# Mutating an antibody Fv against a PqqD family protein

The target is an HPr-rel-A system PqqD family protein from Alphaproteobacteria.

Target sequence: MPDPAYRAAPPGALRVEPLGEVTAIFDRRSVQTHLVVSPMPEILEAMGTGDCDAATLAARLAARFDLDGAADVGAILNERLGELAAMGLVERA

Starting Fv, numbered sequentially along each chain: VH: QVQLVETGGGLVQPGGSLRLSCEASEIAYEHYQDTWVRQAPGKGLEWVSLIKSSGRTYLSDSLKGRFTVSRDNSKNTMNLEMNSLRAGDTAVYYCARMEYPIGALKNVWGQGTTVTVSS VL: AIQLTQSPSSLSASVGDRVTITCQATHDTGGYVNWYQQKPGKAPKLLIYDASNLQTGVPSRFSGSGFGTTFTFTISSLQPEDIATYFCHQMGPNQWIFGPGTKVEIK

Folding the sequences together gives this model.
Amino acid sequence: MPDPAYRAAPPGALRVEPLGEVTAIFDRRSVQTHLVVSPMPEILEAMGTGDCDAATLAARLAARFDLDGAADVGAILNERLGELAAMGLVERA
Amino acid sequence: QVQLVETGGGLVQPGGSLRLSCEASEIAYEHYQDTWVRQAPGKGLEWVSLIKSSGRTYLSDSLKGRFTVSRDNSKNTMNLEMNSLRAGDTAVYYCARMEYPIGALKNVWGQGTTVTVSS
Amino acid sequence: AIQLTQSPSSLSASVGDRVTITCQATHDTGGYVNWYQQKPGKAPKLLIYDASNLQTGVPSRFSGSGFGTTFTFTISSLQPEDIATYFCHQMGPNQWIFGPGTKVEIK
Repeated sequence: MPDPAYRAAPPGALRVEPLGEVTAIFDRRSVQTHLVVSPMPEILEAMGTGDCDAATLAARLAARFDLDGAADVGAILNERLGELAAMGLVERA
Repeated sequence: QVQLVETGGGLVQPGGSLRLSCEASEIAYEHYQDTWVRQAPGKGLEWVSLIKSSGRTYLSDSLKGRFTVSRDNSKNTMNLEMNSLRAGDTAVYYCARMEYPIGALKNVWGQGTTVTVSS
Repeated sequence: AIQLTQSPSSLSASVGDRVTITCQATHDTGGYVNWYQQKPGKAPKLLIYDASNLQTGVPSRFSGSGFGTTFTFTISSLQPEDIATYFCHQMGPNQWIFGPGTKVEIK
């Protein structure tokens, strides 16, 4: 089975405000504010504007960061994408 | 804004060694990379090495075994050890920093230091 | 390993002209391309990151686009101060890769 793909909120839908260890993400579409910690803001930024699966996301993140828990980065990212989807910040394609 | 200053360039004979240093004026943000990039006269940019926030180092495959890179956090410096130098290593050597705060990308380069390998 | 090519290798245009430079990757890693300007005797300067994001303080005549293997860089109205060599660049997990550069001159 191919891994699921996700799509982040469209450009301009989110306002992202880092507040130290916590980042506030305001979603203009739902008028909700989410408080998240790393790696959630980094994941959203790395997804860009198209459909993105965990393998592509892992490659983009690895270019900039040292990925902790390297044993199965893809599975970890799929879990985080599911959490972002539950917040309405990404959607399954 | 951080400033980077390279030192240690100069004239060296083939087979010789040099140590380049890149001193940063500020401590980096949590997520960053420090790199060495070189440019031979009249040529393009060639990646040499990088150090990630974790301290993990990477070198260009063609330079492994002759060059090593390290970071001294107590002096806020990155060093490039160059051994068995050849004429093809003649270049301006730049250090650069890339930092990844949310919603931005910060990039700074030093002015470069010149290495000339000539008999 | 991924390689980047650029076209054209050099160009000459008049002040006010639209200039377009193409960067081509040998395969799609999912990554984006950054664009640097380098004036003679100076260090490179980042203009555009992640294909299309303009760095703070960079004039709006500069723009970029693309994904996958093909990326473009555009100067909408060439100015005398834009004489430089332009490099595309991609970050991999354990290396940086540069294109060979495009030299831009004014007639």

All structures and outcomes here are computed predictions, and none has been confirmed by experiment.

## Step 1: Heavy-chain I102Y and L105V

Both mutations lie in CDR-H3, where I102 packs against target P18, P41 and E42, and L105 grazes target R64. Introducing the pair decreases predicted affinity, so the starting design remains the reference, our best design so far.

The variant has no reliably modelled binding mode. Tyrosine may be too large for the proline-lined patch, although the shorter valine could also unsettle the loop.

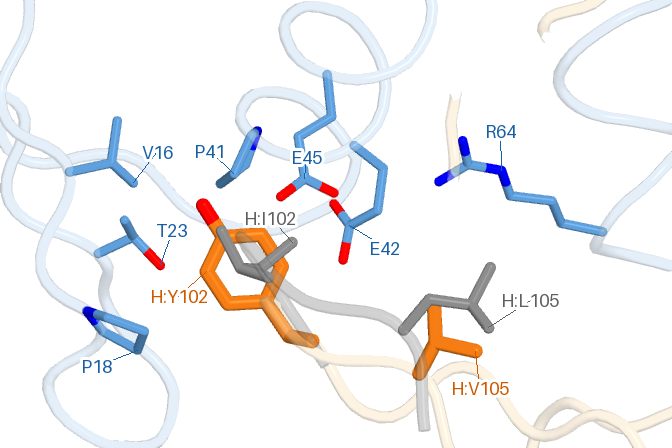
Heavy-chain I102Y and L105V with target P18, P41, E42 and R64, showing old side chains in gray, new ones in orange and target residues in blue. Throughout, dashed lines are the polar contacts of just the one model drawn; the discussion ignores those that don't recur across predictions.

## Step 2: Light-chain V33F and M91E

V33 in CDR-L1 makes no consistent target contact, while M91 in CDR-L3 brushes target A63 and R64. The variant is predicted to bind about as well as the reference and is not kept.

E91 forms a salt bridge with R64, light-chain Y32 gains packing against A63 and R64, and F33 stays off the target. The cost of stripping water from the charges may offset the new ion pair.

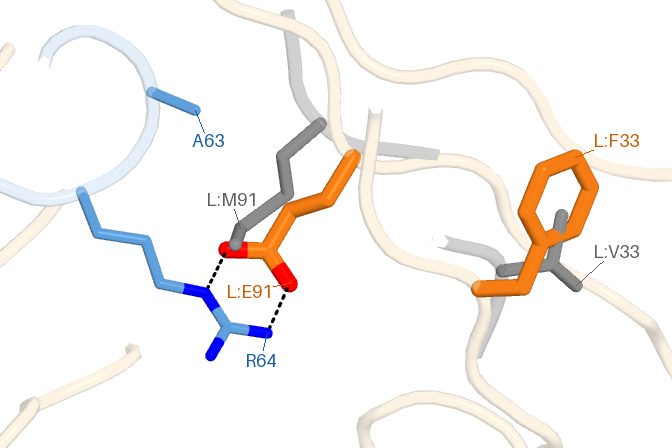
Light-chain M91E and V33F with target A63 and R64.

## Step 3: Heavy-chain Q33N, light-chain T29D and M91E

Heavy-chain Q33 in CDR-H1 hydrogen-bonds to the backbone of target A63. Light-chain T29 in CDR-L1 grazes target A59, and M91 lies lightly against A63 and R64. In silico, affinity improves, and this triple mutant becomes the reference.

N33 keeps the backbone bond with a shorter side chain, D29 still only grazes A59, and E91 packs and pairs with R64. Heavy-chain S53 gains a hydrogen bond to target D66, and light-chain Y32 packs on A63 and R64. Heavy-chain K52 loses its packing on D66, and light-chain G30 its bond to target R60. Since M91E also appeared in a neutral pair, the gain may depend on the combination.

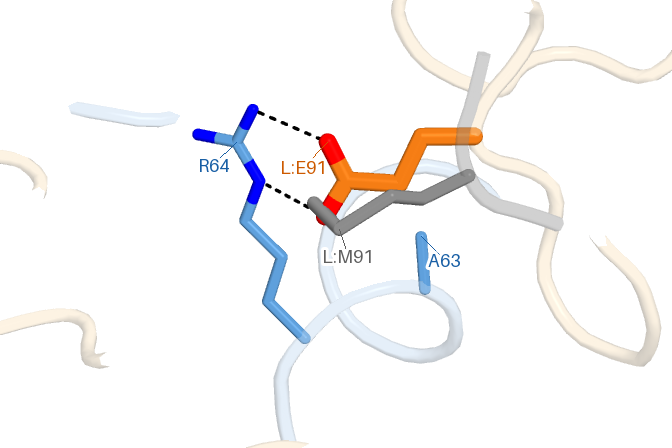
Light-chain M91E with target A63 and R64.

## Step 4: Light-chain N34S and D50E

N34 in CDR-L1 just reaches target R64, with which D50 in CDR-L2 forms a salt bridge. The predicted call is reduced binding, and the reference stands.

E50 keeps the salt bridge and adds packing, while S34 loses touch with the target. The contacts hardly explain the decline. Perhaps the longer, more flexible glutamate costs more to hold in place, or asparagine helps shape the site.

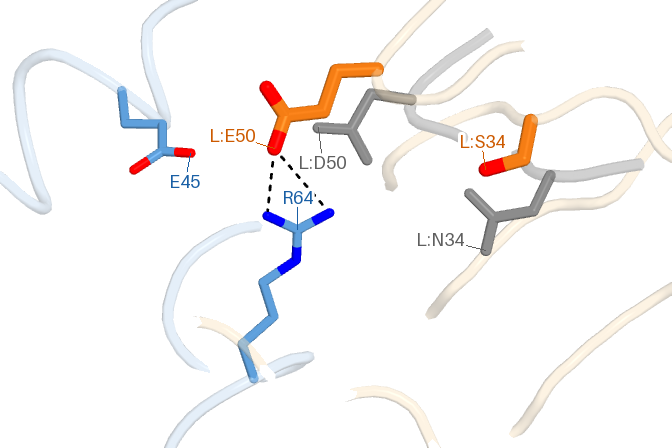
Light-chain D50E and N34S with target E45 and R64.

## Step 5: Light-chain G31L and G92A

G31 in CDR-L1 has no steady target contact, and G92 in CDR-L3 skims target A63. Replacing both glycines likely favors complex formation, and the variant becomes the reference.

L31 packs against A59 and R60 on a target helix, while A92 remains marginal. Light-chain G30 recovers its backbone bond to R60, although light-chain Y32 loses packing on A63 and R64, as does heavy-chain R56 on target D68. Leucine plausibly suits the alanine methyl and the arginine's hydrocarbon stem, and either mutation could stiffen its loop.

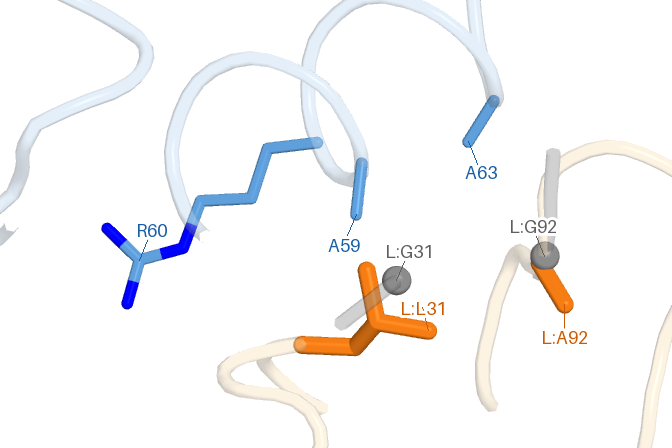
Light-chain G31L and G92A with target A59, R60 and A63.

## Step 6: Heavy-chain E30R and N107D

Neither E30 in CDR-H1 nor N107 in CDR-H3 holds a contact with the target. If we introduce both mutations, we expect binding to stay about the same, so the reference is unchanged.

R30 hydrogen-bonds to target S38, D107 remains out of contact, and heavy-chain R56 packs on target D68 again. A peripheral hydrogen bond may be worth little because water can satisfy the same groups.

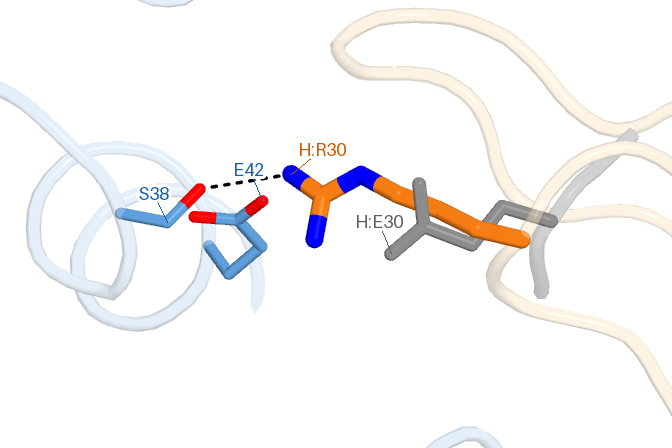
Heavy-chain E30R with target S38 and E42.

## Step 7: Heavy-chain E30R and K106E

These charge reversals affect E30 and the CDR-H3 residue K106, neither of which steadily touches the target. Introducing them leaves predicted affinity essentially unchanged, and neither is kept.

Here R30 only brushes target S38 and E42, and E106 makes no lasting contact. The S38 bond does not recur, which suggests that the arginine is loosely positioned.

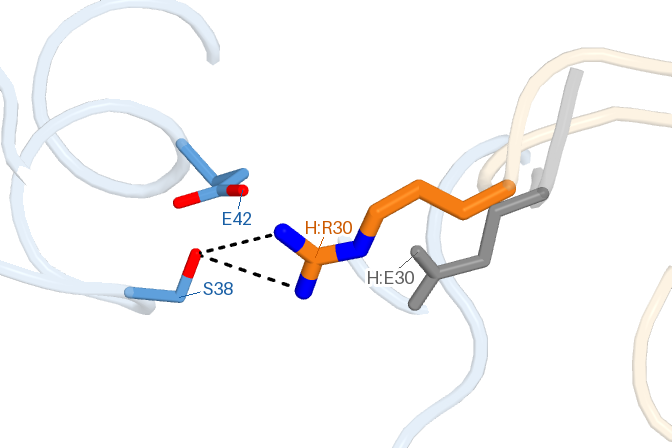
Heavy-chain E30R with target S38 and E42.

## Step 8: Heavy-chain I102T and light-chain A92Y

Heavy-chain I102 covers target P18, P41 and E42, while light-chain A92 barely meets target A63. This variant is a weaker predicted binder than the reference and is dropped.

T102 retains only P18, and Y92 still just grazes A63. Heavy-chain R56 gains packing on target D68. The smaller, more polar threonine probably covers the prolines poorly, though the bulky tyrosine may share responsibility.

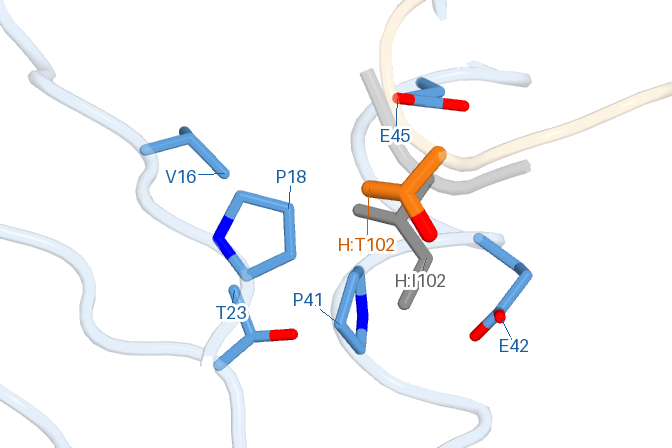
Heavy-chain I102T with target P18, P41 and E42.

## Step 9: Heavy-chain N107D, light-chain Q95P and W96H

Heavy-chain N107 and the light-chain CDR-L3 residues Q95 and W96 all lack steady target contacts. In silico, affinity declines relative to the reference, which we keep.

The replacements make no steady contacts either, so the cause is not visible at the interface. N107D was tolerated in step 6, which points tentatively to the light chain. Proline restricts the backbone, and losing tryptophan could weaken packing between the antibody chains.

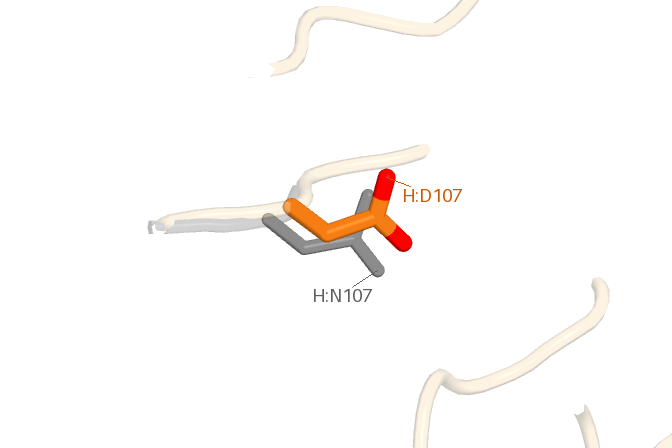
Heavy-chain N107D, with no target residue close enough to be drawn.

## Step 10: Heavy-chain H31D and A104S

H31 in CDR-H1 packs against target F65, and A104 in CDR-H3 skims target E45. The predicted call is no real change in binding, so the reference stays.

D31 and S104 preserve those contacts. Heavy-chain N33 gains a hydrogen bond to the backbone of target R64, while heavy-chain S54 loses its backbone bond to target D66 and light-chain E91 its salt bridge to R64. These shifts may roughly cancel, and F65 does not appear to require a ring at position 31.

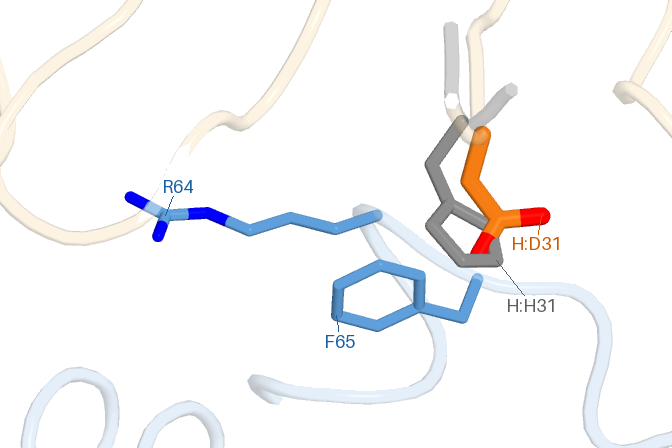
Heavy-chain H31D with target R64 and F65.

## Step 11: Heavy-chain R56Y and light-chain E91L

Heavy-chain R56 in CDR-H2 forms salt bridges with D66 and D68 in a target loop, and light-chain E91 forms one with target R64. The two mutations are predicted to strongly disfavor complex formation and are discarded.

Y56 packs on D68 and L91 on A63, but neither can supply a countercharge. Lost charge pairing is the likely cause. Step 10 lost the E91 bridge without harm, hinting that R56 matters more, although neither mutation is tested alone.

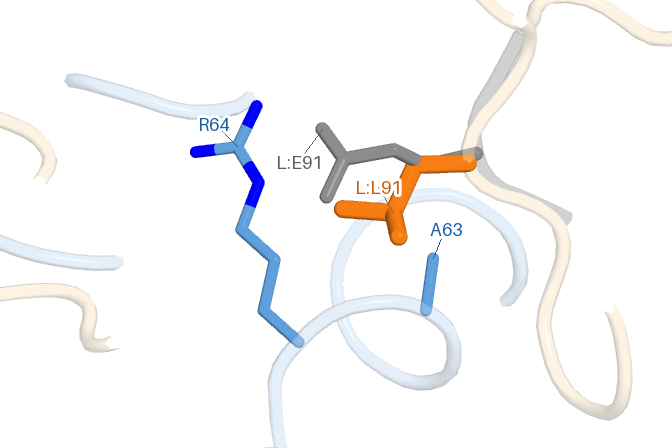
Light-chain E91L with target A63 and R64.

## Step 12: Heavy-chain K52G and I102L

K52 in CDR-H2 hydrogen-bonds to the backbone of target A62 and packs on D66, while I102 rests on target P18, P41 and E42. If we introduce these mutations, we expect much looser binding, so the reference holds.

G52 loses contact, and L102 keeps only P41. Lysine probably suits the exposed carbonyls near the end of the target helix. Leucine matches isoleucine in size but branches differently, so its reduced packing suggests that shape matters too.

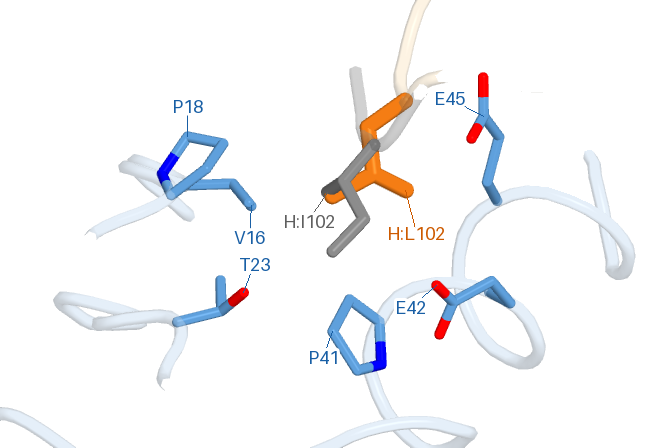
Heavy-chain I102L with target P18, P41 and E42.

## Step 13: Heavy-chain Y100S and G103D

In CDR-H3, Y100 packs against target R64 and F65, and the backbone of G103 hydrogen-bonds to target E45. Introducing the pair sharply decreases predicted affinity, and it is not kept.

S100 retains only F65, D103 loses the target, and heavy-chain I102 slips off P41. New contacts from heavy-chain R56 and Y58 to target D68 do not compensate. Serine lacks a ring to lay against arginine, and aspartate may repel E45 or distort the loop.

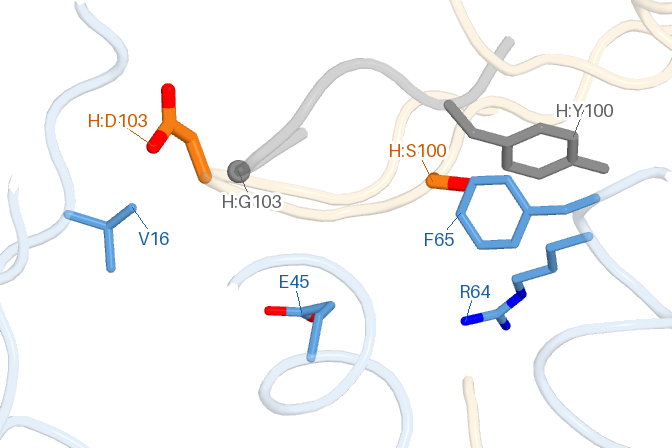
Heavy-chain Y100S and G103D with target E45, R64 and F65.

## Step 14: Heavy-chain Y100W, light-chain L31S and N34D

Heavy-chain Y100 lies against target R64 and F65. Light-chain L31 packs on target A59 and R60, and N34 brushes R64. This variant is predicted to be a far weaker binder than the reference and is set aside.

No dependable bound structure emerges, so any explanation is tentative. Tryptophan may crowd a space that fits tyrosine, serine gives up leucine's nonpolar surface, and aspartate adds charge where light-chain D50 and E91 already supply it.

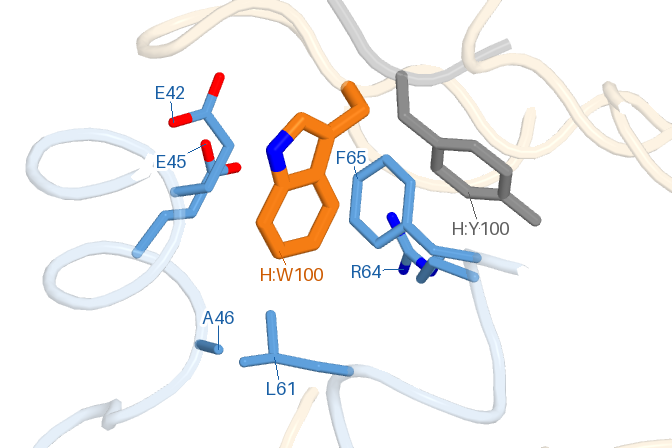
Heavy-chain Y100W with target E45, L61, R64 and F65.

## Step 15: Heavy-chain H31D, A104S and K106E

H31 packs on target F65, A104 grazes target E45, and K106 has no steady contact. In silico, affinity is on par with the reference, which remains in place.

The contacts shift as in step 10, with the same bond gained by heavy-chain N33 and the same losses at heavy-chain S54 and light-chain E91. E106 stays off the target, again suggesting that charge at this position matters little.

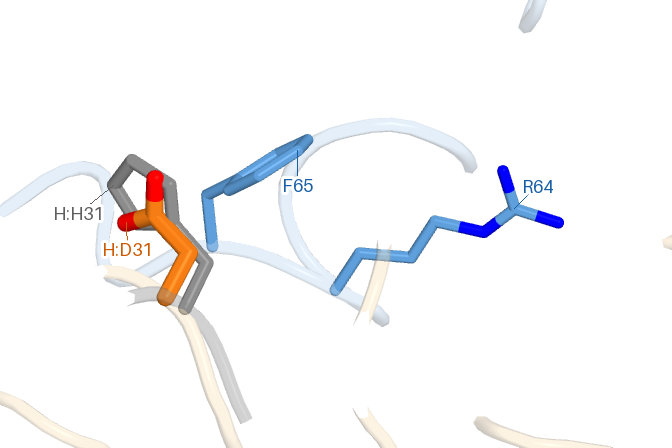
Heavy-chain H31D with target R64 and F65.

## Step 16: Heavy-chain A104S and light-chain V33F

Heavy-chain A104 lightly touches target E45, and light-chain V33 makes no regular contact. The predicted call is enhanced binding, and both mutations enter the reference.

S104 still only grazes E45 and F33 stays off the target, but the neighboring light-chain Y32 regains packing on R64. Phenylalanine may help position that ring from within the loop. Both mutations appeared earlier in neutral combinations, however, so neither can take the credit alone.

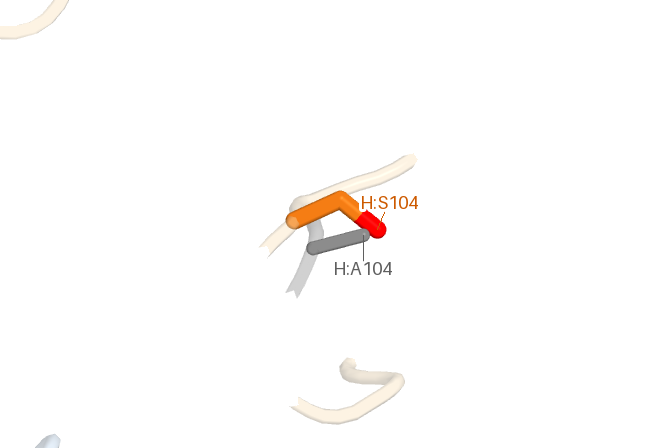
Heavy-chain A104S, with no target residue close enough to be drawn.

## The best design and what the target wants

The step 16 variant is the best overall, with a confidently modelled interface and far better predicted binding than the start. It carries heavy-chain Q33N and A104S, and light-chain T29D, G31L, V33F, M91E and G92A.

Final Fv: VH: QVQLVETGGGLVQPGGSLRLSCEASEIAYEHYNDTWVRQAPGKGLEWVSLIKSSGRTYLSDSLKGRFTVSRDNSKNTMNLEMNSLRAGDTAVYYCARMEYPIGSLKNVWGQGTTVTVSS VL: AIQLTQSPSSLSASVGDRVTITCQATHDDGLYFNWYQQKPGKAPKLLIYDASNLQTGVPSRFSGSGFGTTFTFTISSLQPEDIATYFCHQEAPNQWIFGPGTKVEIK

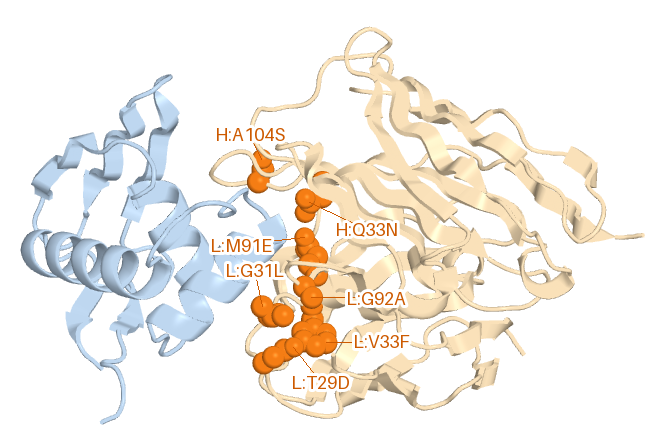
The final complex, with the target in pale blue, the binder in pale orange and side chains that differ from the start as orange spheres.

The predictions favor surrounding target R64 with acids and aromatic rings: light-chain D50, E91 and Y32, and heavy-chain Y100, which also meets F65. The helix leading into R64 takes nonpolar packing from light-chain L31 and P93, and hydrogen bonds to its backbone from heavy-chain N33 and K52. The acidic D66 and D68 loop suits the hydroxyls of heavy-chain S53 and S54 and the positive charge of R56. At target P18, P41 and E42, the favored residue is heavy-chain I102, with G103 beside it offering its backbone to E45.

Because mutations came in groups, these preferences are inferences. The predictions argue against resizing heavy-chain Y100, reshaping I102, placing an acid at G103 or removing the charges of K52 and R56. They also caution against neutralizing light-chain E91, lengthening D50, or altering N34, Q95 and W96, and they show little reward for charge changes at the periphery.